The target is DNA damage-inducible protein DinB from Hymenobacter coccineus, possibly just one domain of it. The starting design is a 63-residue minibinder.

Target sequence: MPTTRPEAGDFAPFYENYVALVPVGHDPLTALRSQTAEVQATFGALTEAQALTAYAPGKWTPKQVLLHLADAERVFTYRALRFARADNQELAGFDENAYADTSDANARSMSDLLAEYTATRAATLALFEGFTEVQLDRRGTANGAAVTVRALLFILPGHERHHLHVFHERYAPVLHS

Starting binder: MLEKILKFIEKHPEMKDLMIRHIEYLKEENGDRMTEEQIYKKALKGFTNFLDDKANDFLKNFL

Predicted complex (target, then binder):
Amino acid sequence: MPTTRPEAGDFAPFYENYVALVPVGHDPLTALRSQTAEVQATFGALTEAQALTAYAPGKWTPKQVLLHLADAERVFTYRALRFARADNQELAGFDENAYADTSDANARSMSDLLAEYTATRAATLALFEGFTEVQLDRRGTANGAAVTVRALLFILPGHERHHLHVFHERYAPVLHS
Amino acid sequence: MLEKILKFIEKHPEMKDLMIRHIEYLKEENGDRMTEEQIYKKALKGFTNFLDDKANDFLKNFL
């Protein structure tokens, strides 16, 4: 049975952009599993030269995008862990551009980055599969906004789907031309 | 500064409602500890992921 969707008030309005990318009736854990294969296929098909090619000046390379997916996943799941444990200390946000700038993602092989992404996803699935409905309804404050564990479970695949859409729309045409 | 941000929001009707709702949310949740400028910067930061390059260049001058 699909996990029940978060309600209005379970996340800040901005996150409607991500939650909506998991369609009504779709299970977020199933989405994460299928998206893992899509990310692996999409990024794994790139040559090293393609993996270093941004679609425009000032944009991330595919290597930076991939590592961002893992970074964001770790931040979202850290919030989910803390809040599921009823740890209500407010958690900071993160500056994704600063992380990309300091990560040295471009110095790593795509194979190495995919291994990290894959390991991160495996840990995420284990974490969320272990949560009860009571734990999914727990909430905390991160980056100045209240969010439930349930909302984070939907935000994560939605955030990744957003980046996959951007990749197919913006990067793929430049890389295949 | 604030005037330029408000004009920017008006130019993006497809996201205007969501931007305004998110700004008001952050004002309610953080207004006693953040300036209005800080709230606008925080609220709009993530929207760069959904805007074209020209709009992103404008917002980056404030973020």

The site is largely helical, with target F14, Y18 and H162 flanked by loops carrying K59, N143 and G144. The binder meets it mainly through helices 2 and 3. Every structure and change in binding here is a prediction, not a measurement.

## Design 1

Q: How do the binder edits N30Y and R33P fare?

A: The design ranks far worse, with no reliable pose. In the starting design, N30 hydrogen-bonds to the backbone of target G144, and R33 forms a salt bridge with target E90. Proline cannot supply that charge, though either edit could be responsible.

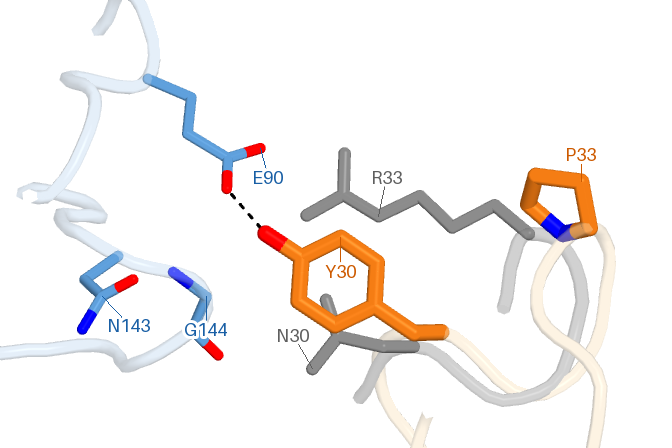
N30Y and R33P near target E90, N143 and G144, with old side chains gray, new ones orange and target residues blue. Throughout, dashed lines are the polar contacts of just the one model drawn; the text follows the consensus of the predictions, so the two can differ.

## Design 2

Q: What about R33W with F50Y?

A: This ranks far worse, and its placement is uncertain. Binder F50 ordinarily nestles among target F14, N17, Y18 and H162, where an added hydroxyl may not fit. Tryptophan also removes the charge facing target E90.

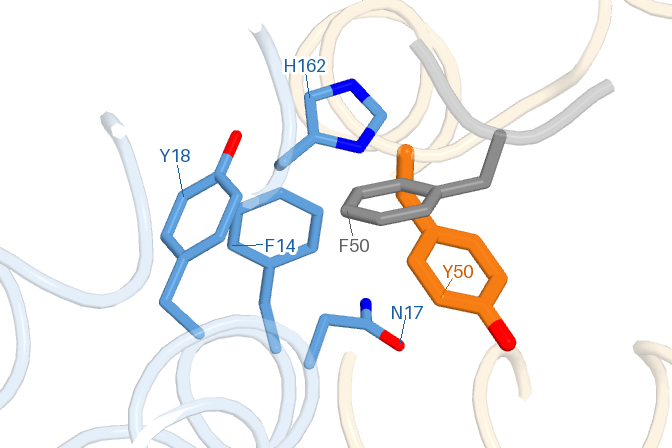
F50Y, overlaid on the earlier pose, beside target F14, N17, Y18 and H162.

## Design 3

Q: What follows from I5V and K42F?

A: A far worse rank, without a trustworthy pose. Binder I5 has no lasting target contact, whereas K42 hydrogen-bonds to target N143's backbone and side chain. Phenylalanine's ring cannot do that, making K42F the likelier cause.

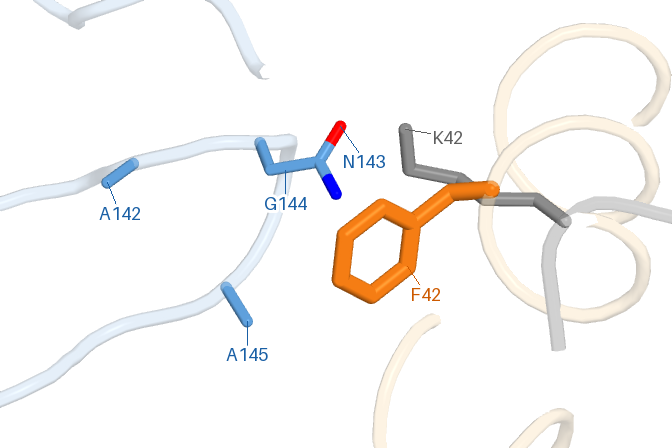
K42F near target N143 and G144.

## Design 4

Q: How does Y25M do alongside F47L?

A: The pair ranks far worse and cannot be confidently placed. Binder Y25 lies against target A12, P13 and A145 and hydrogen-bonds to A146's backbone, while binder F47 rests on target F14. The replacements stay hydrophobic but may miss the shape of those rings.

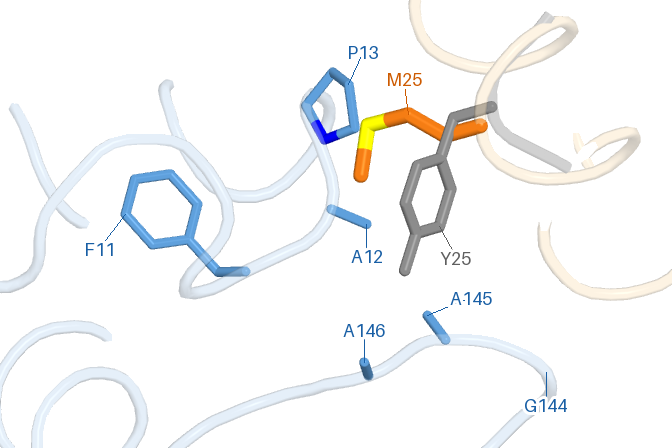
Y25M, overlaid on the earlier pose, near target A12, P13, A145 and A146.

## Design 5

Q: What happens with G46A and A55G?

A: The design ranks better and becomes the running best. Binder G46 only grazes target F14, but alanine packs against it, plausibly filling a gap and steadying helix 3. In the binder's loop, G55 now brushes target R170.

The pose shifts: binder N49 trades hydrogen bonds with target Y18 and H162 for one with N97, and binder D53 loses its salt bridge to target K59. Neither edit can take sole credit.

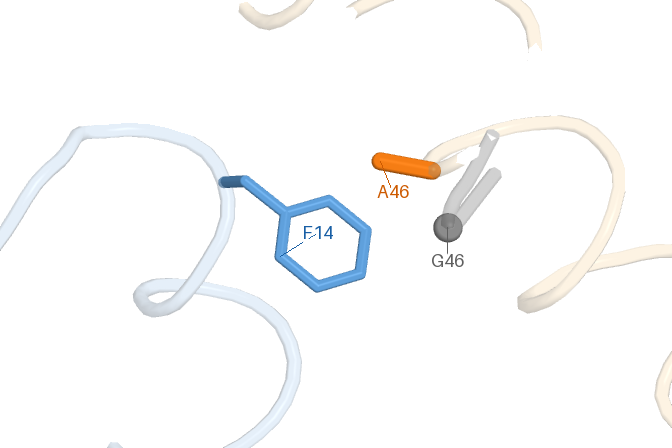
G46A beside target F14.

## Design 6

Q: Where do F50V and D57S leave the binder?

A: It ranks far worse. Of binder F50's partners, valine keeps only target F14, probably being too short to span the patch. Binder S57 gains only faint contacts, and the shifted pose costs hydrogen bonds from binder K42 and N49.

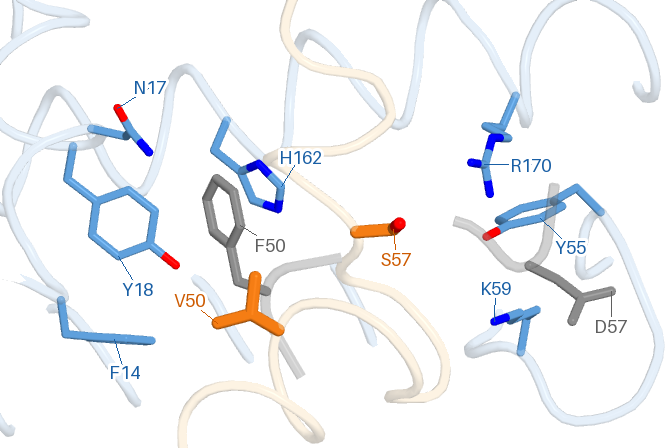
F50V and D57S with target F14, N17, Y18, H162 and R170.

## Design 7

Q: What do D53E and F58P do?

A: The rank is about level, so neither is kept. Binder position 53 touches target K59 only lightly with either acid, and position 58 has no steady contact before or after. The pose shifts and binder D52 gains a hydrogen bond to target Y55, to no evident benefit.

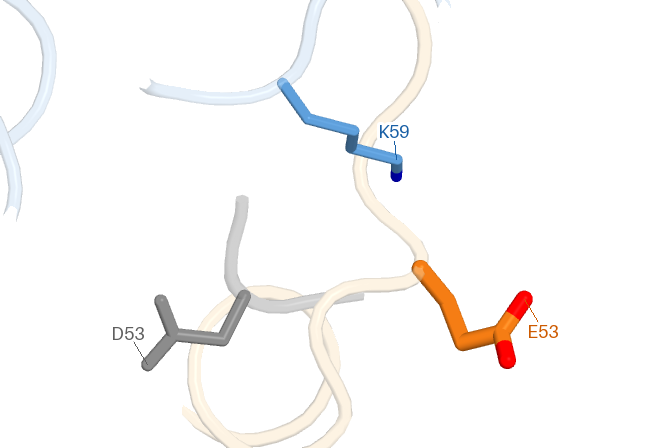
D53E near target K59, with the old binder overlaid on the new pose.

## Design 8

Q: How about N30L with K54V?

A: This ranks better, and both edits join the running best. Binder L30 still sits against target G144, though without asparagine's hydrogen bond. Binder position 54 gives up packing on target W60 and merely skims K59 and N97. The contacts do not explain the gain.

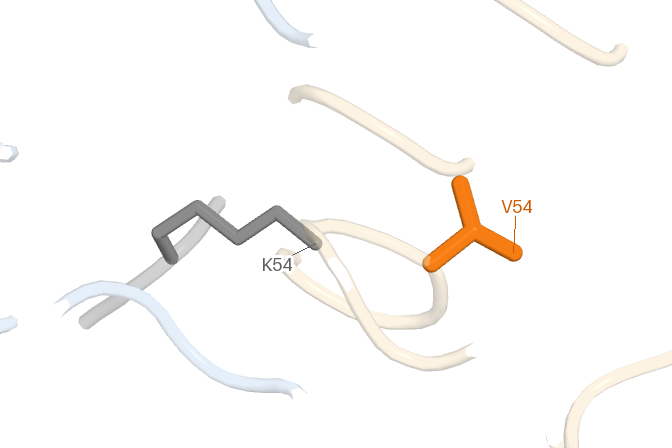
K54V, with the old binder overlaid on the new pose and no target residue near enough to draw.

## Design 9

Q: What comes of R33Y and A46V?

A: They rank far worse, although binder D52 gains a salt bridge to target K59. Binder Y33 loses arginine's bridge to target E90 and finds no substitute. Binder V46 still meets target F14, but its branched side chain may crowd that spot and suits a helix less well than alanine.

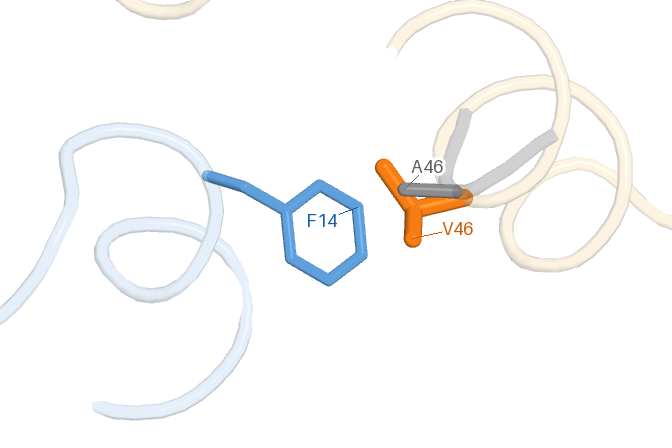
A46V beside target F14.

## Design 10

Q: How does the binder take H22M and Y25M?

A: It ranks far worse, with no dependable pose. Binder H22 packs against target F14 and hydrogen-bonds to its backbone, much as binder Y25 bonds to target A146. Methionine probably replaces neither ring nor bond.

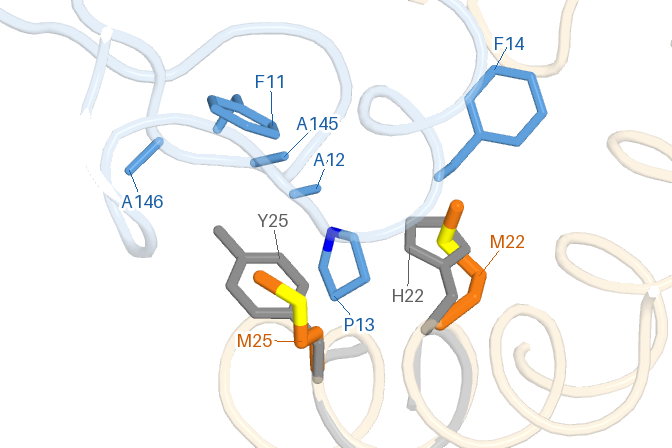
H22M and Y25M, overlaid on the earlier pose, near target P13, F14 and A146.

## Design 11

Q: What is the effect of L18F and N56D?

A: A far worse rank. Binder L18 touches target P13 and E16, but phenylalanine keeps only E16. Nearby binder R21 loses its salt bridge to E16, perhaps disturbed by the ring. Binder D56 also drops asparagine's contact with target G58.

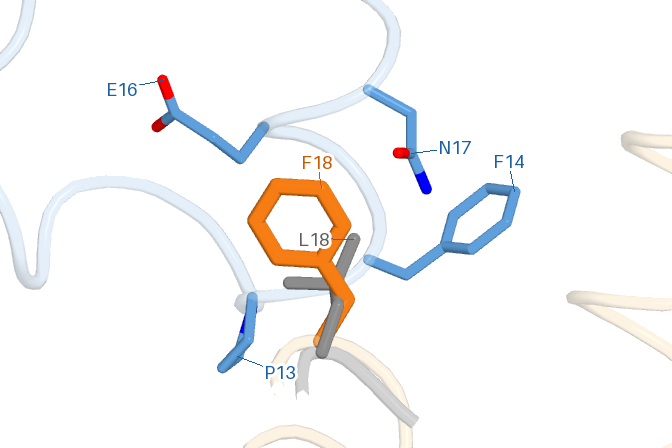
L18F near target P13 and E16.

## Design 12

Q: And E29G together with F47Y?

A: The result ranks far worse, its pose unresolved. Binder E29 hardly reaches target G144, but glycine could loosen helix 2. Tyrosine at binder position 47 may push a polar hydroxyl into the packing around target F14.

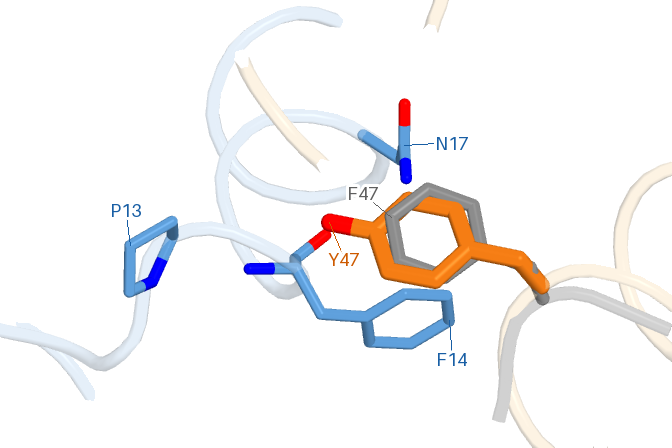
F47Y near target P13, F14 and N17.

## Design 13

Q: How do Y25S and N56G compare with the running best?

A: They rank far worse. Serine keeps a hydroxyl but apparently lacks the reach, losing all of binder Y25's steady contacts. Binder G56 lets go of target G58, and the pose moves, weakening contacts from binder K42, N49 and F50.

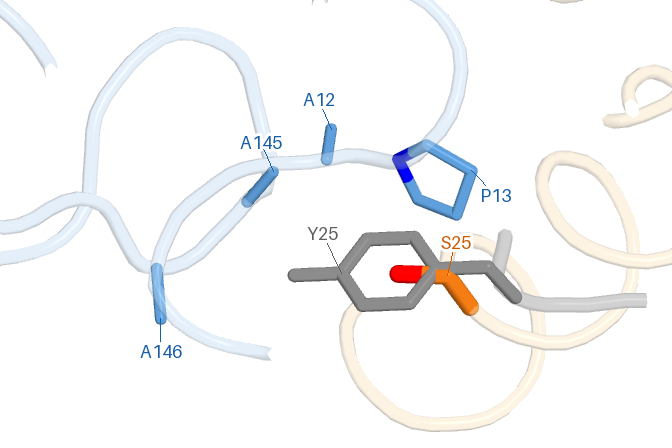
Y25S near target A12, P13, A145 and A146.

## Design 14

Q: What happens with Y25P and F50E?

A: The design ranks far worse, and no credible pose emerges. Proline likely disrupts binder helix 2, while glutamate would put a charge into the largely aromatic patch around target F14 and Y18.

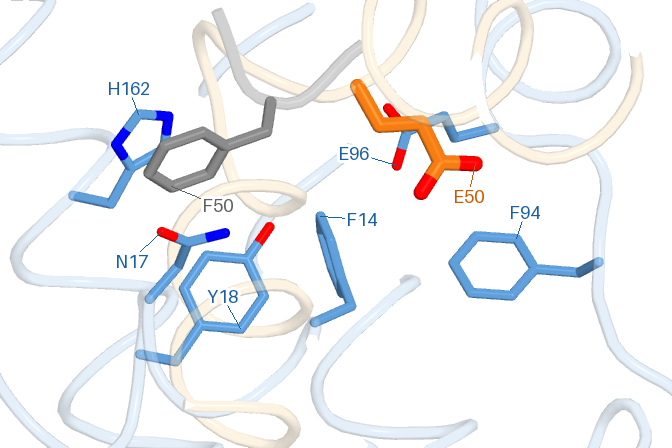
F50E, overlaid on the earlier pose, beside target F14, N17, Y18 and H162.

## Design 15

Q: What about Y25W with F50N?

A: This ranks far worse. In a shifted pose, binder W25 lies against target G9, F11, A12 and P13 but leaves A145 and A146. Binder N50 holds no steady contact. A larger ring at one position does not appear to offset a missing ring at the other.

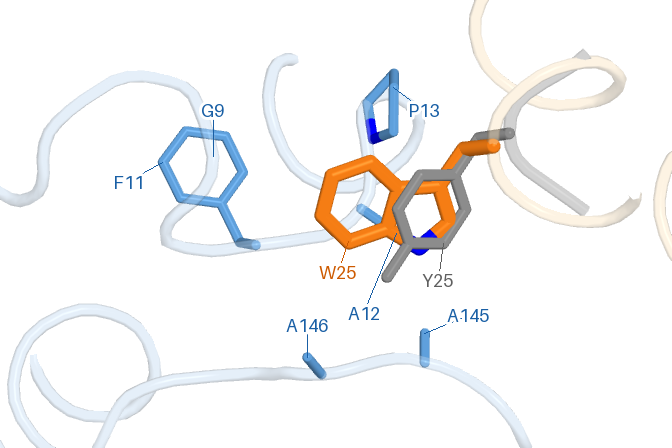
Y25W near target G9, F11, A12, P13, A145 and A146.

## Design 16

Q: How do D53G and V54P fare?

A: They rank better and form the new running best. The backbone of binder G53 hydrogen-bonds to target K59. Binder P54 packs against target W60 and N97 and makes a backbone-to-backbone hydrogen bond with W60. Flexible glycine beside rigid proline may shape the loop to fit.

As the pose shifts, binder D52 gains a salt bridge to target K59, and binder G55 and N56 form backbone hydrogen bonds to target H163 and Y55, respectively. The losses include binder K45's salt bridge to target D95 and binder F50's backbone bond to target H162.

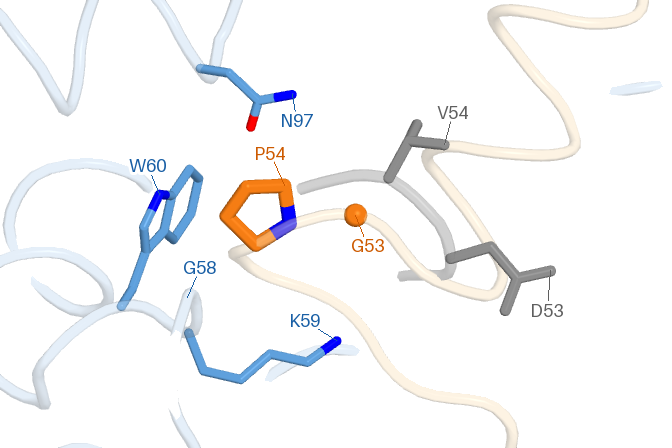
D53G and V54P near target K59, W60 and N97, with the old binder overlaid on the new pose.

## What this target wants

Design 16 is the overall best, ranking far better than the start with a confidently predicted interface. It carries N30L, G46A, D53G, K54P (by way of valine) and A55G.

Final binder: MLEKILKFIEKHPEMKDLMIRHIEYLKEELGDRMTEEQIYKKALKAFTNFLDGPGNDFLKNFL

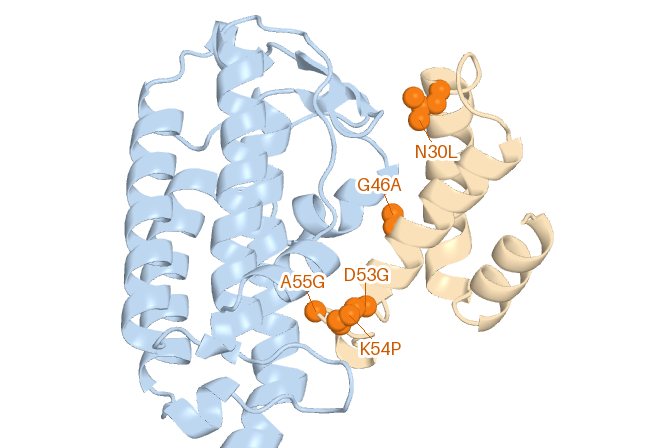
The final complex, with the target pale blue, the binder pale orange and side chains changed from the start as orange spheres.

Because edits come in pairs, individual preferences are inferences. The predictions favor enclosing target F14 with binder H22, F47, F50 and a small A46. They also favor binder Y25, whose ring covers target A12, P13 and A145 while it bonds to A146. Leucine suits binder positions 18 and 30.

Around that core, the favored design keeps charged or polar partners: binder R21 for target E16, R33 for target E90, K42 for target N143, and N49 for target E96 and N97. Its loop uses glycine and proline to meet target K59 and W60. Further along, binder D57 pairs with target R170, and binder L59 and F62 rest on target H165.

The predictions argue against replacing binder Y25, F47 or F50, even with similar residues. Designs that remove the charge at binder position 33 or 42, add bulk at 18, go beyond alanine at 46 or replace N56 also rank far worse.